The target was a DsrE family protein from Sulfurimonas.

Target sequence: MNNISKLIGAMFITMLLAFNLQADESKRLLISLSSGNFKASGSGVAIANAMQDAGVKTVVFINSNSVKYALKNGNQEKFGPTNTSIKDMLSSLVKKGGAVVVCGMNAKFQEVKAKDVVKGVKIIGGEQAYGALFAPNTQTLSF

Starting minibinder sequence: MDMEEFLKLIAEALVKSGFLSPEDLEGVDEAAKKLADKVKDENRNFITGEEFEEFLEDLKKKKQ

Predicted structure:
Amino acid sequence: MNNISKLIGAMFITMLLAFNLQADESKRLLISLSSGNFKASGSGVAIANAMQDAGVKTVVFINSNSVKYALKNGNQEKFGPTNTSIKDMLSSLVKKGGAVVVCGMNAKFQEVKAKDVVKGVKIIGGEQAYGALFAPNTQTLSF
Amino acid sequence: MDMEEFLKLIAEALVKSGFLSPEDLEGVDEAAKKLADKVKDENRNFITGEEFEEFLEDLKKKKQ
């Protein structure tokens, strides 16, 4: 029995199944960052990067106490598991086609403007934000 | 994709990124089912960060 041929076949079948598994849209991951905790926020963004690399449409929604991690002149401490900063991981996610968005209400309360956030991060307002974030087939992790 | 399949996919992606070792996947089926069943039994469609960290700890320690 040729295990290499079976592995290659399984990989194609898995890819085809992923393409056709959903009765609705593609698989989506929403990662909500709200705690302000460095370890939790770093873990959330690291997971987002890994899942974007695996082909899952990923959105990082930054709100509440975590808005500070979206600042381009903000926290630069390296997150141990990835040896990179949270803001650098956010930048990498955007470059790979993931979405990073900041709650507009929290940004307004905290006096955060578009010029203050990592390049490619968007500050989004209420009604359109909820429409974009509540897509079907979305799994949510909160940090 | 259901929650159990999603947790397995995340664990596999974390192995590829180097956050987990390939050995950590040996318990992934059981750990993913445990968490997915808990979330389903509680009639939820999301996982908290604390629950996810517990899931990862379960994988790393390979609880017997």

All structures here were computed, and every binding outcome is a prediction drawn from them rather than a measurement.

## Mutant 1: position 19

The swap p.Phe19Leu changed a binder loop residue whose contacts were unknown, as the starting design could not be placed reliably on the target. The mutant was predicted to bind more tightly and became the working design. Leu19 rested against target Pro81, where a smaller, flexible hydrophobic side chain probably fitted better than an aromatic ring.

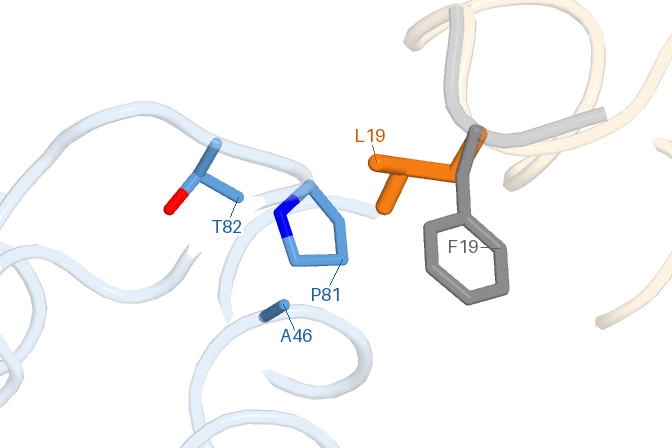
The p.Phe19Leu swap near target Ala46, Pro81 and Thr82, with the old side chain gray, the new one orange and target residues blue. These views use one predicted model apiece and draw its polar contacts as dashes; the text follows the consensus of the predictions, so the two can differ.

## Mutant 2: positions 3 and 17

In the binder's first helix, p.Met3Tyr and p.Ser17Tyr replaced residues that lay against target Gln139 and grazed target Ala50, respectively. Weaker binding was predicted, and both were dropped. The model gave no dependable placement; either bulky ring might have crowded the interface.

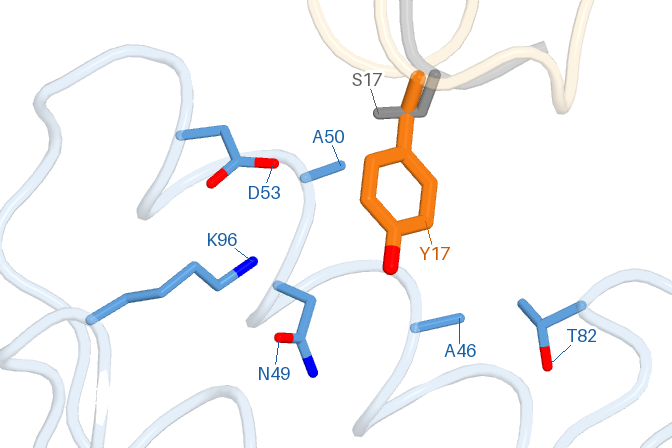
The p.Ser17Tyr swap near target Ala46, Asn49, Ala50 and Asp53.

## Mutant 3: position 9

Leu9, also in the first helix, leaned on target Met51 before p.Leu9Phe. This mutant was predicted to bind more weakly than the working design and was discarded. Its position on the target was uncertain. Phenylalanine is hydrophobic too, so size or shape was the likelier problem.

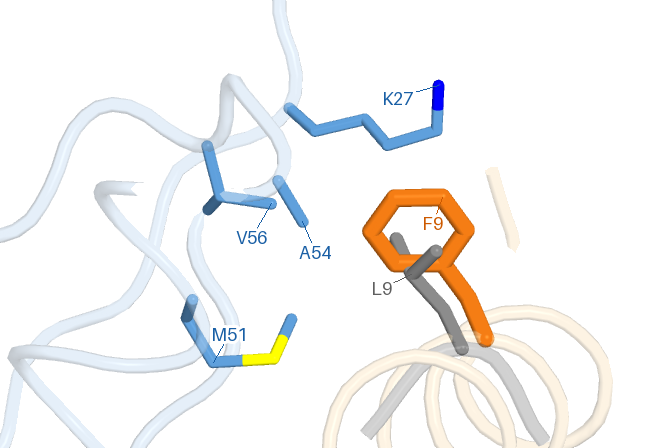
The p.Leu9Phe swap near target Met51, Ala54 and Val56.

## Mutant 4: positions 13 and 47

Here p.Ala13Phe was paired with p.Ile47Glu. The binder's helical Ala13 sat against target Ala50, while its loop residue Ile47 touched target Leu141 and formed backbone hydrogen bonds with target Thr140 and Ser142. Predicted binding fell sharply, and neither swap was kept. No reliable complex emerged. Crowding at 13 and a charge beside the target's leucine were both plausible causes.

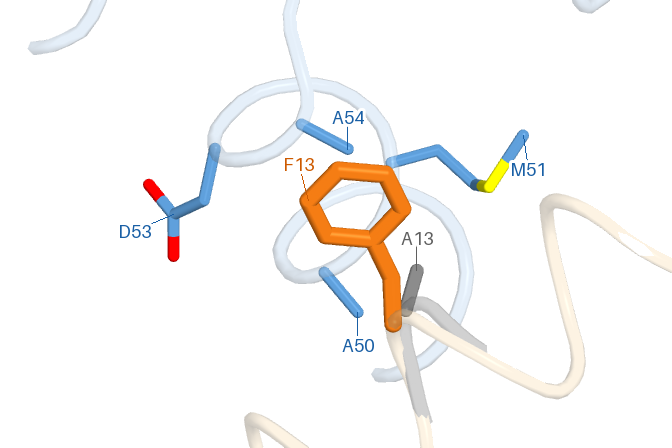
The p.Ala13Phe swap, laid onto the earlier design's pose, near target Ala50, Met51 and Ala54.

## Mutant 5: position 47

On its own, p.Ile47Lys altered the binder residue that met the target strand at Thr140, Leu141 and Ser142. The mutant was predicted to bind far more weakly and was set aside. It could not be placed with confidence. Lysine has the same backbone groups, so the likely fault was a charged side chain against nonpolar Leu141.

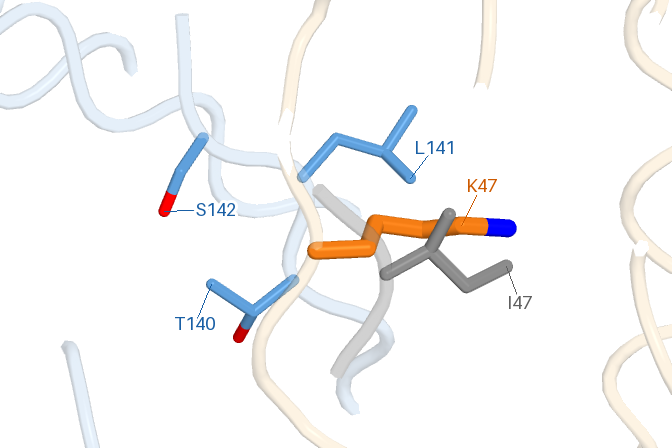
The p.Ile47Lys swap beside target Thr140, Leu141 and Ser142.

## Mutant 6: position 47

With p.Ile47Leu, the same strand-binding isoleucine gave way to its isomer. Predicted binding was about the same, so the working design kept isoleucine. Leu47 preserved the backbone hydrogen bonds and the contact with target Leu141, which binder Phe6 now also reached. Hydrophobic character apparently mattered more here than the exact branching.

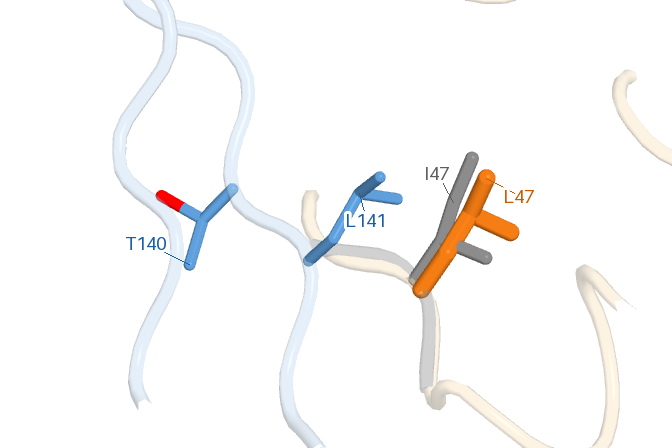
The p.Ile47Leu swap beside target Thr140 and Leu141.

## Mutant 7: positions 19 and 53

The swap p.Leu19Val shortened the binder side chain on target Pro81, and p.Glu53Tyr replaced a third-helix residue that brushed target Ser43. Together they were predicted to bind much more weakly and were rejected. The binding arrangement was unresolved. Valine may have fallen short of the proline, but the tyrosine could also have been responsible.

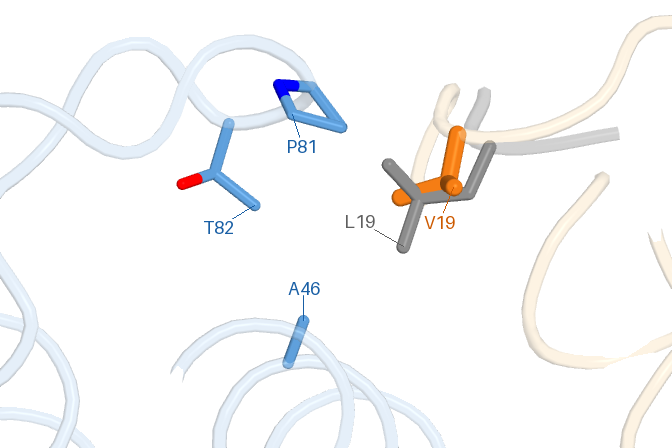
The p.Leu19Val swap near target Ala46, Pro81 and Thr82.

## Mutant 8: position 19

Next, p.Leu19Lys put a positive charge where the binder's leucine had met target Pro81. The prediction was for weaker binding, so leucine stayed. The model found no convincing fit, perhaps because a charged tip made a poor partner for proline's nonpolar ring.

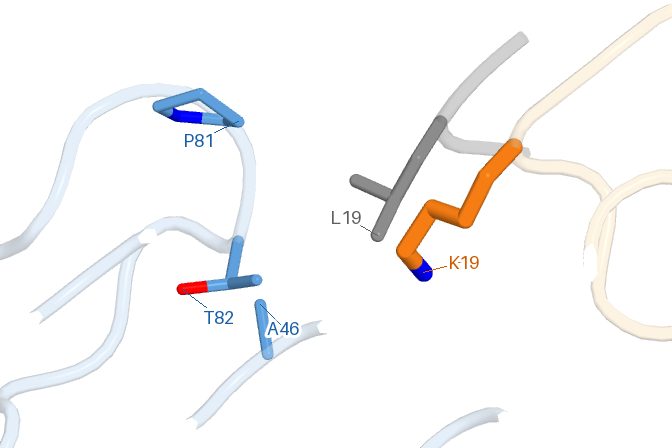
The p.Leu19Lys swap near target Ala46, Pro81 and Thr82.

## Mutant 9: position 13

The swap p.Ala13Met lengthened the small binder side chain facing target Ala50. The mutant was predicted to bind more weakly and went no further. No trustworthy placement was found. The binder helix probably approached the target too closely here to leave room for a long side chain.

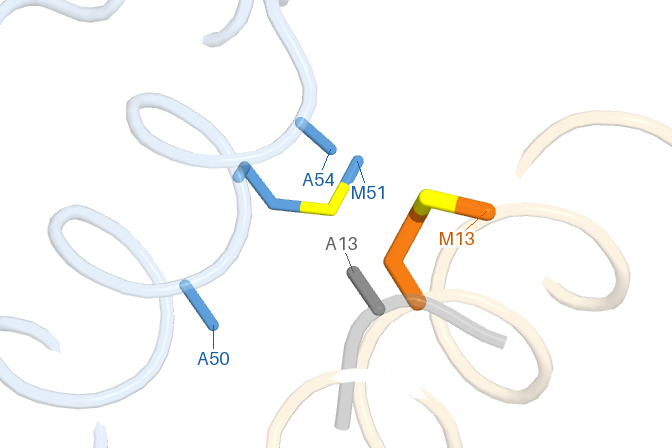
The p.Ala13Met swap near target Ala50, Met51 and Ala54.

## Mutant 10: position 3

Binder Met3, which lay against target Gln139, was exchanged in p.Met3Leu. Predicted binding hardly changed, and methionine was retained. Leu3 only skimmed Gln139, suggesting that close contact from this position contributed little.

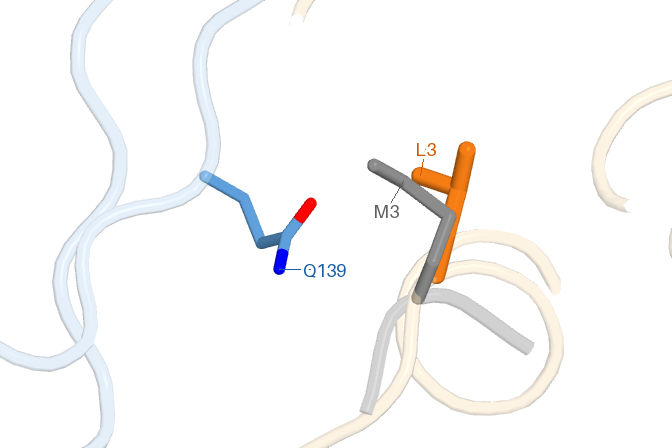
The p.Met3Leu swap near target Gln139.

## Mutant 11: position 19

In p.Leu19Asp, a short acidic residue replaced the binder's leucine at target Pro81. Far weaker binding was predicted, and the swap was abandoned. The complex could not be modelled reliably. Aspartate is costly to strip of water and lacks lysine's long hydrocarbon stem, which may explain why it fared worse than lysine.

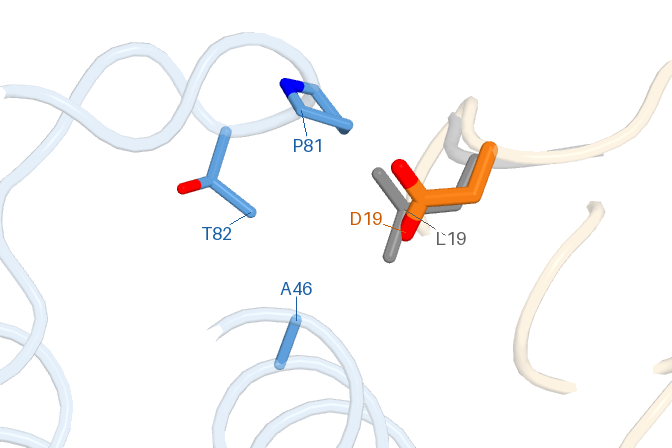
The p.Leu19Asp swap near target Ala46, Pro81 and Thr82.

## Mutant 12: position 53

The swap p.Glu53Lys reversed the charge of the binder residue that lightly touched target Ser43. This mutant was predicted to bind more weakly, leaving the working design unchanged. Its placement was uncertain. So faint a contact did not explain the loss, though repulsion from the target's nearby Lys39 might have contributed.

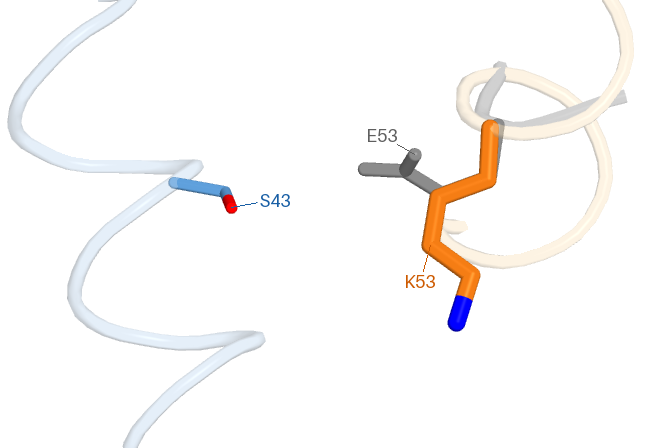
The p.Glu53Lys swap near target Ser43.

## Mutant 13: positions 6 and 9

Two first-helix swaps were combined, p.Phe6Gln and p.Leu9Phe. Binder Phe6 had nestled against target Leu29, Met51 and Gln139, and Leu9 against Met51. The pair was predicted to bind far more weakly and was discarded. No dependable complex formed in the model. Since p.Leu9Phe alone had cost less, polar glutamine in a largely hydrophobic patch probably added to the damage.

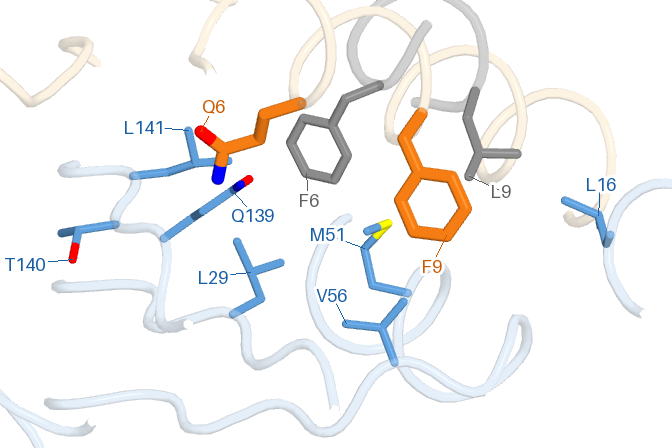
The p.Phe6Gln and p.Leu9Phe swaps near target Leu29, Met51, Val56, Gln139 and Leu141.

## Mutant 14: position 6

The swap p.Phe6Met removed the binder's ring from among target Leu29, Met51 and Gln139. Predicted to bind far more tightly, this mutant became the working design. Met6 kept Leu29 and Gln139 but left Met51, and binder Met3 lost its contact with Gln139. Meanwhile, binder Ile10 gained target Ile47 and Leu141, and binder Ala13 gained Met51. A slimmer side chain that remained hydrophobic seemed to let the helix settle more snugly.

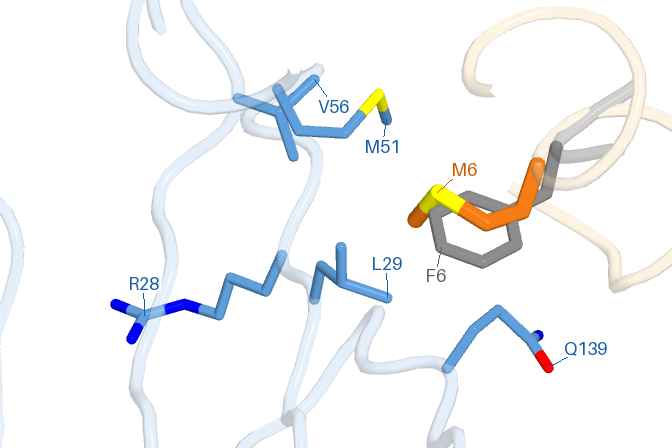
The p.Phe6Met swap near target Leu29, Met51, Val56 and Gln139.

## Mutant 15: position 27

In the binder's second helix, p.Gly27Ala changed a residue with no persistent target contact. The mutant was predicted to bind about as tightly and was not adopted. Ala27 also stayed clear of the target, although binder Met3 regained Gln139. Alanine generally suits helices better than glycine, but brought no evident benefit here.

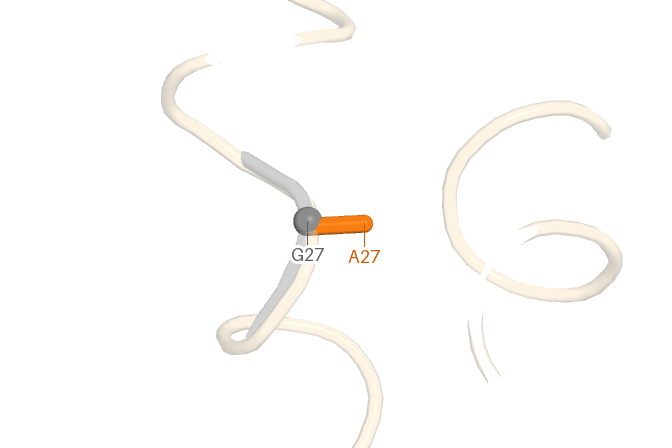
The p.Gly27Ala swap, with no target residue close enough to be drawn.

## Mutant 16: position 2

Binder Asp2, a loop residue that grazed target Gln139, was replaced through p.Asp2Thr. Predicted binding held level, and aspartate stayed. Thr2 touched Gln139 just as lightly, so the negative charge appeared dispensable.

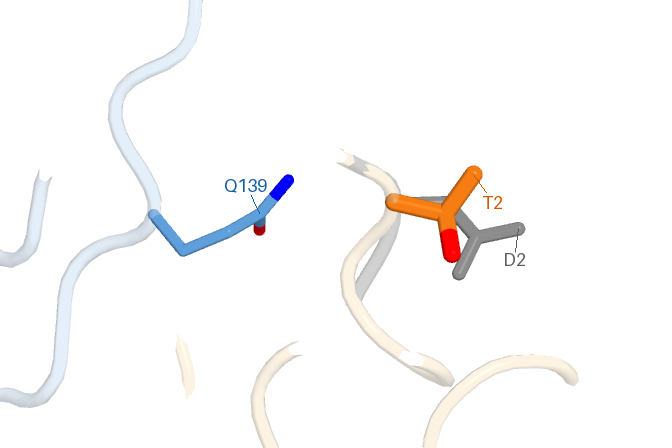
The p.Asp2Thr swap near target Gln139.

## Mutant 17: positions 10 and 52

The swaps p.Ile10Leu and p.Phe52Ile were made in the binder's first and third helices. Ile10 had contacted target Ile47, Met51 and Leu141, and Phe52 had contacted target Ile47 and Leu141. Much tighter binding was predicted, and both entered the working design. On the target, Leu10 kept Ile47 and Met51, Ile52 kept only Leu141, and binder Met6 newly reached Leu141. The hydrophobic side chains may have interlocked with less strain, but neither swap could be credited alone.

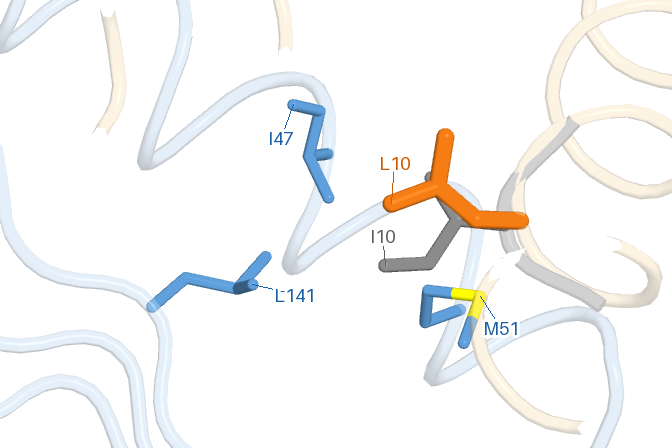
The p.Ile10Leu swap near target Ile47, Met51 and Leu141.

## Mutant 18: position 46

The swap p.Phe46Tyr added a hydroxyl to the binder loop residue resting on target Thr140. No real change in binding was predicted, so phenylalanine remained. Tyr46 made the same contact, presumably through the ring the two residues share.

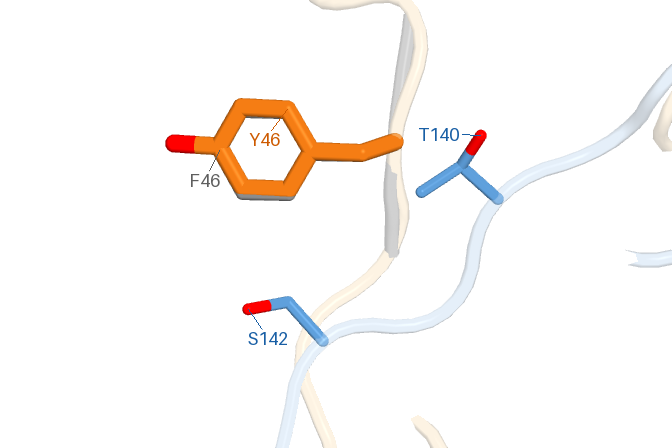
The p.Phe46Tyr swap near target Thr140 and Ser142.

## Mutant 19: position 53

With p.Glu53Gln, the binder lost the charge on a residue that by now brushed target Lys39 as well as Ser43. Predicted binding was essentially unchanged, and glutamate was kept. Gln53 made no lasting target contact. The earlier lysine therefore probably hurt by adding positive charge, rather than by removing the acid.

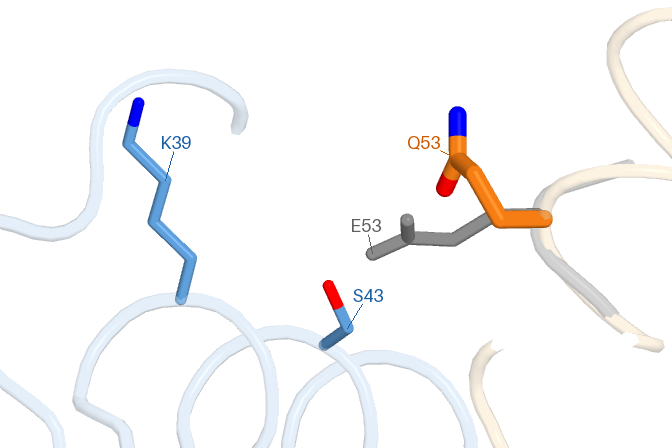
The p.Glu53Gln swap near target Lys39 and Ser43.

## The final design

The best design was mutant 17, carrying p.Phe6Met, p.Ile10Leu, p.Phe19Leu and p.Phe52Ile. It was predicted to bind far more tightly than the starting design, and its interface was modelled with confidence.

Final sequence: MDMEEMLKLLAEALVKSGLLSPEDLEGVDEAAKKLADKVKDENRNFITGEEIEEFLEDLKKKKQ

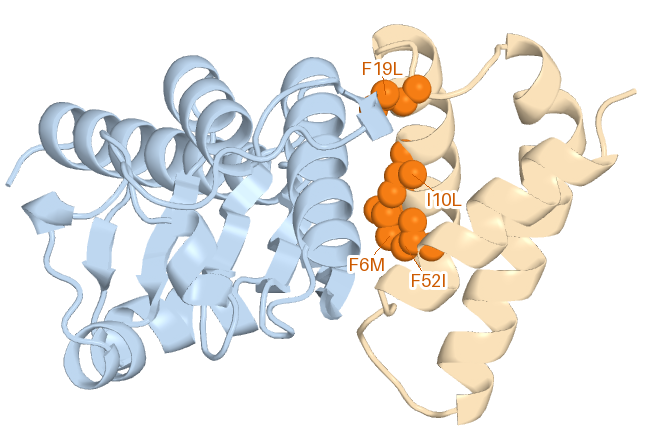
The whole final complex, with the target pale blue, the binder pale orange and side chains that differ from the start as orange spheres.

The predictions favored a binder that covered the target's hydrophobic helix and strand surface with medium-sized, nonaromatic side chains. In the first helix, that meant Met6 against target Leu29, Gln139 and Leu141, Leu9 against Met51 and Val56, and Leu10 against Ile47 and Met51. Small Ala13 suited the close approach to target Ala50 and Met51. Beyond that helix, binder Leu19 covered target Pro81 and Thr82, and binder Ile52 met target Leu141.

Along the target strand, the favored design made backbone hydrogen bonds from binder position 47 to Thr140 and Ser142, and from Gly49 to Ser142. Isoleucine or leucine served at 47, and phenylalanine or tyrosine at 46. Binder Met1 added contacts with target Lys27 and Gln139, including a backbone hydrogen bond to the latter, but was never varied.

The predictions argued against phenylalanine at binder positions 6, 9 and 19, extra bulk at 13, charge at 19 or 47, lysine at 53 and probably a polar side chain at 6. Mild changes at 2, 3, 27 and 53 were tolerated, but the predicted gains came from refining the shape of hydrophobic side chains at the interface.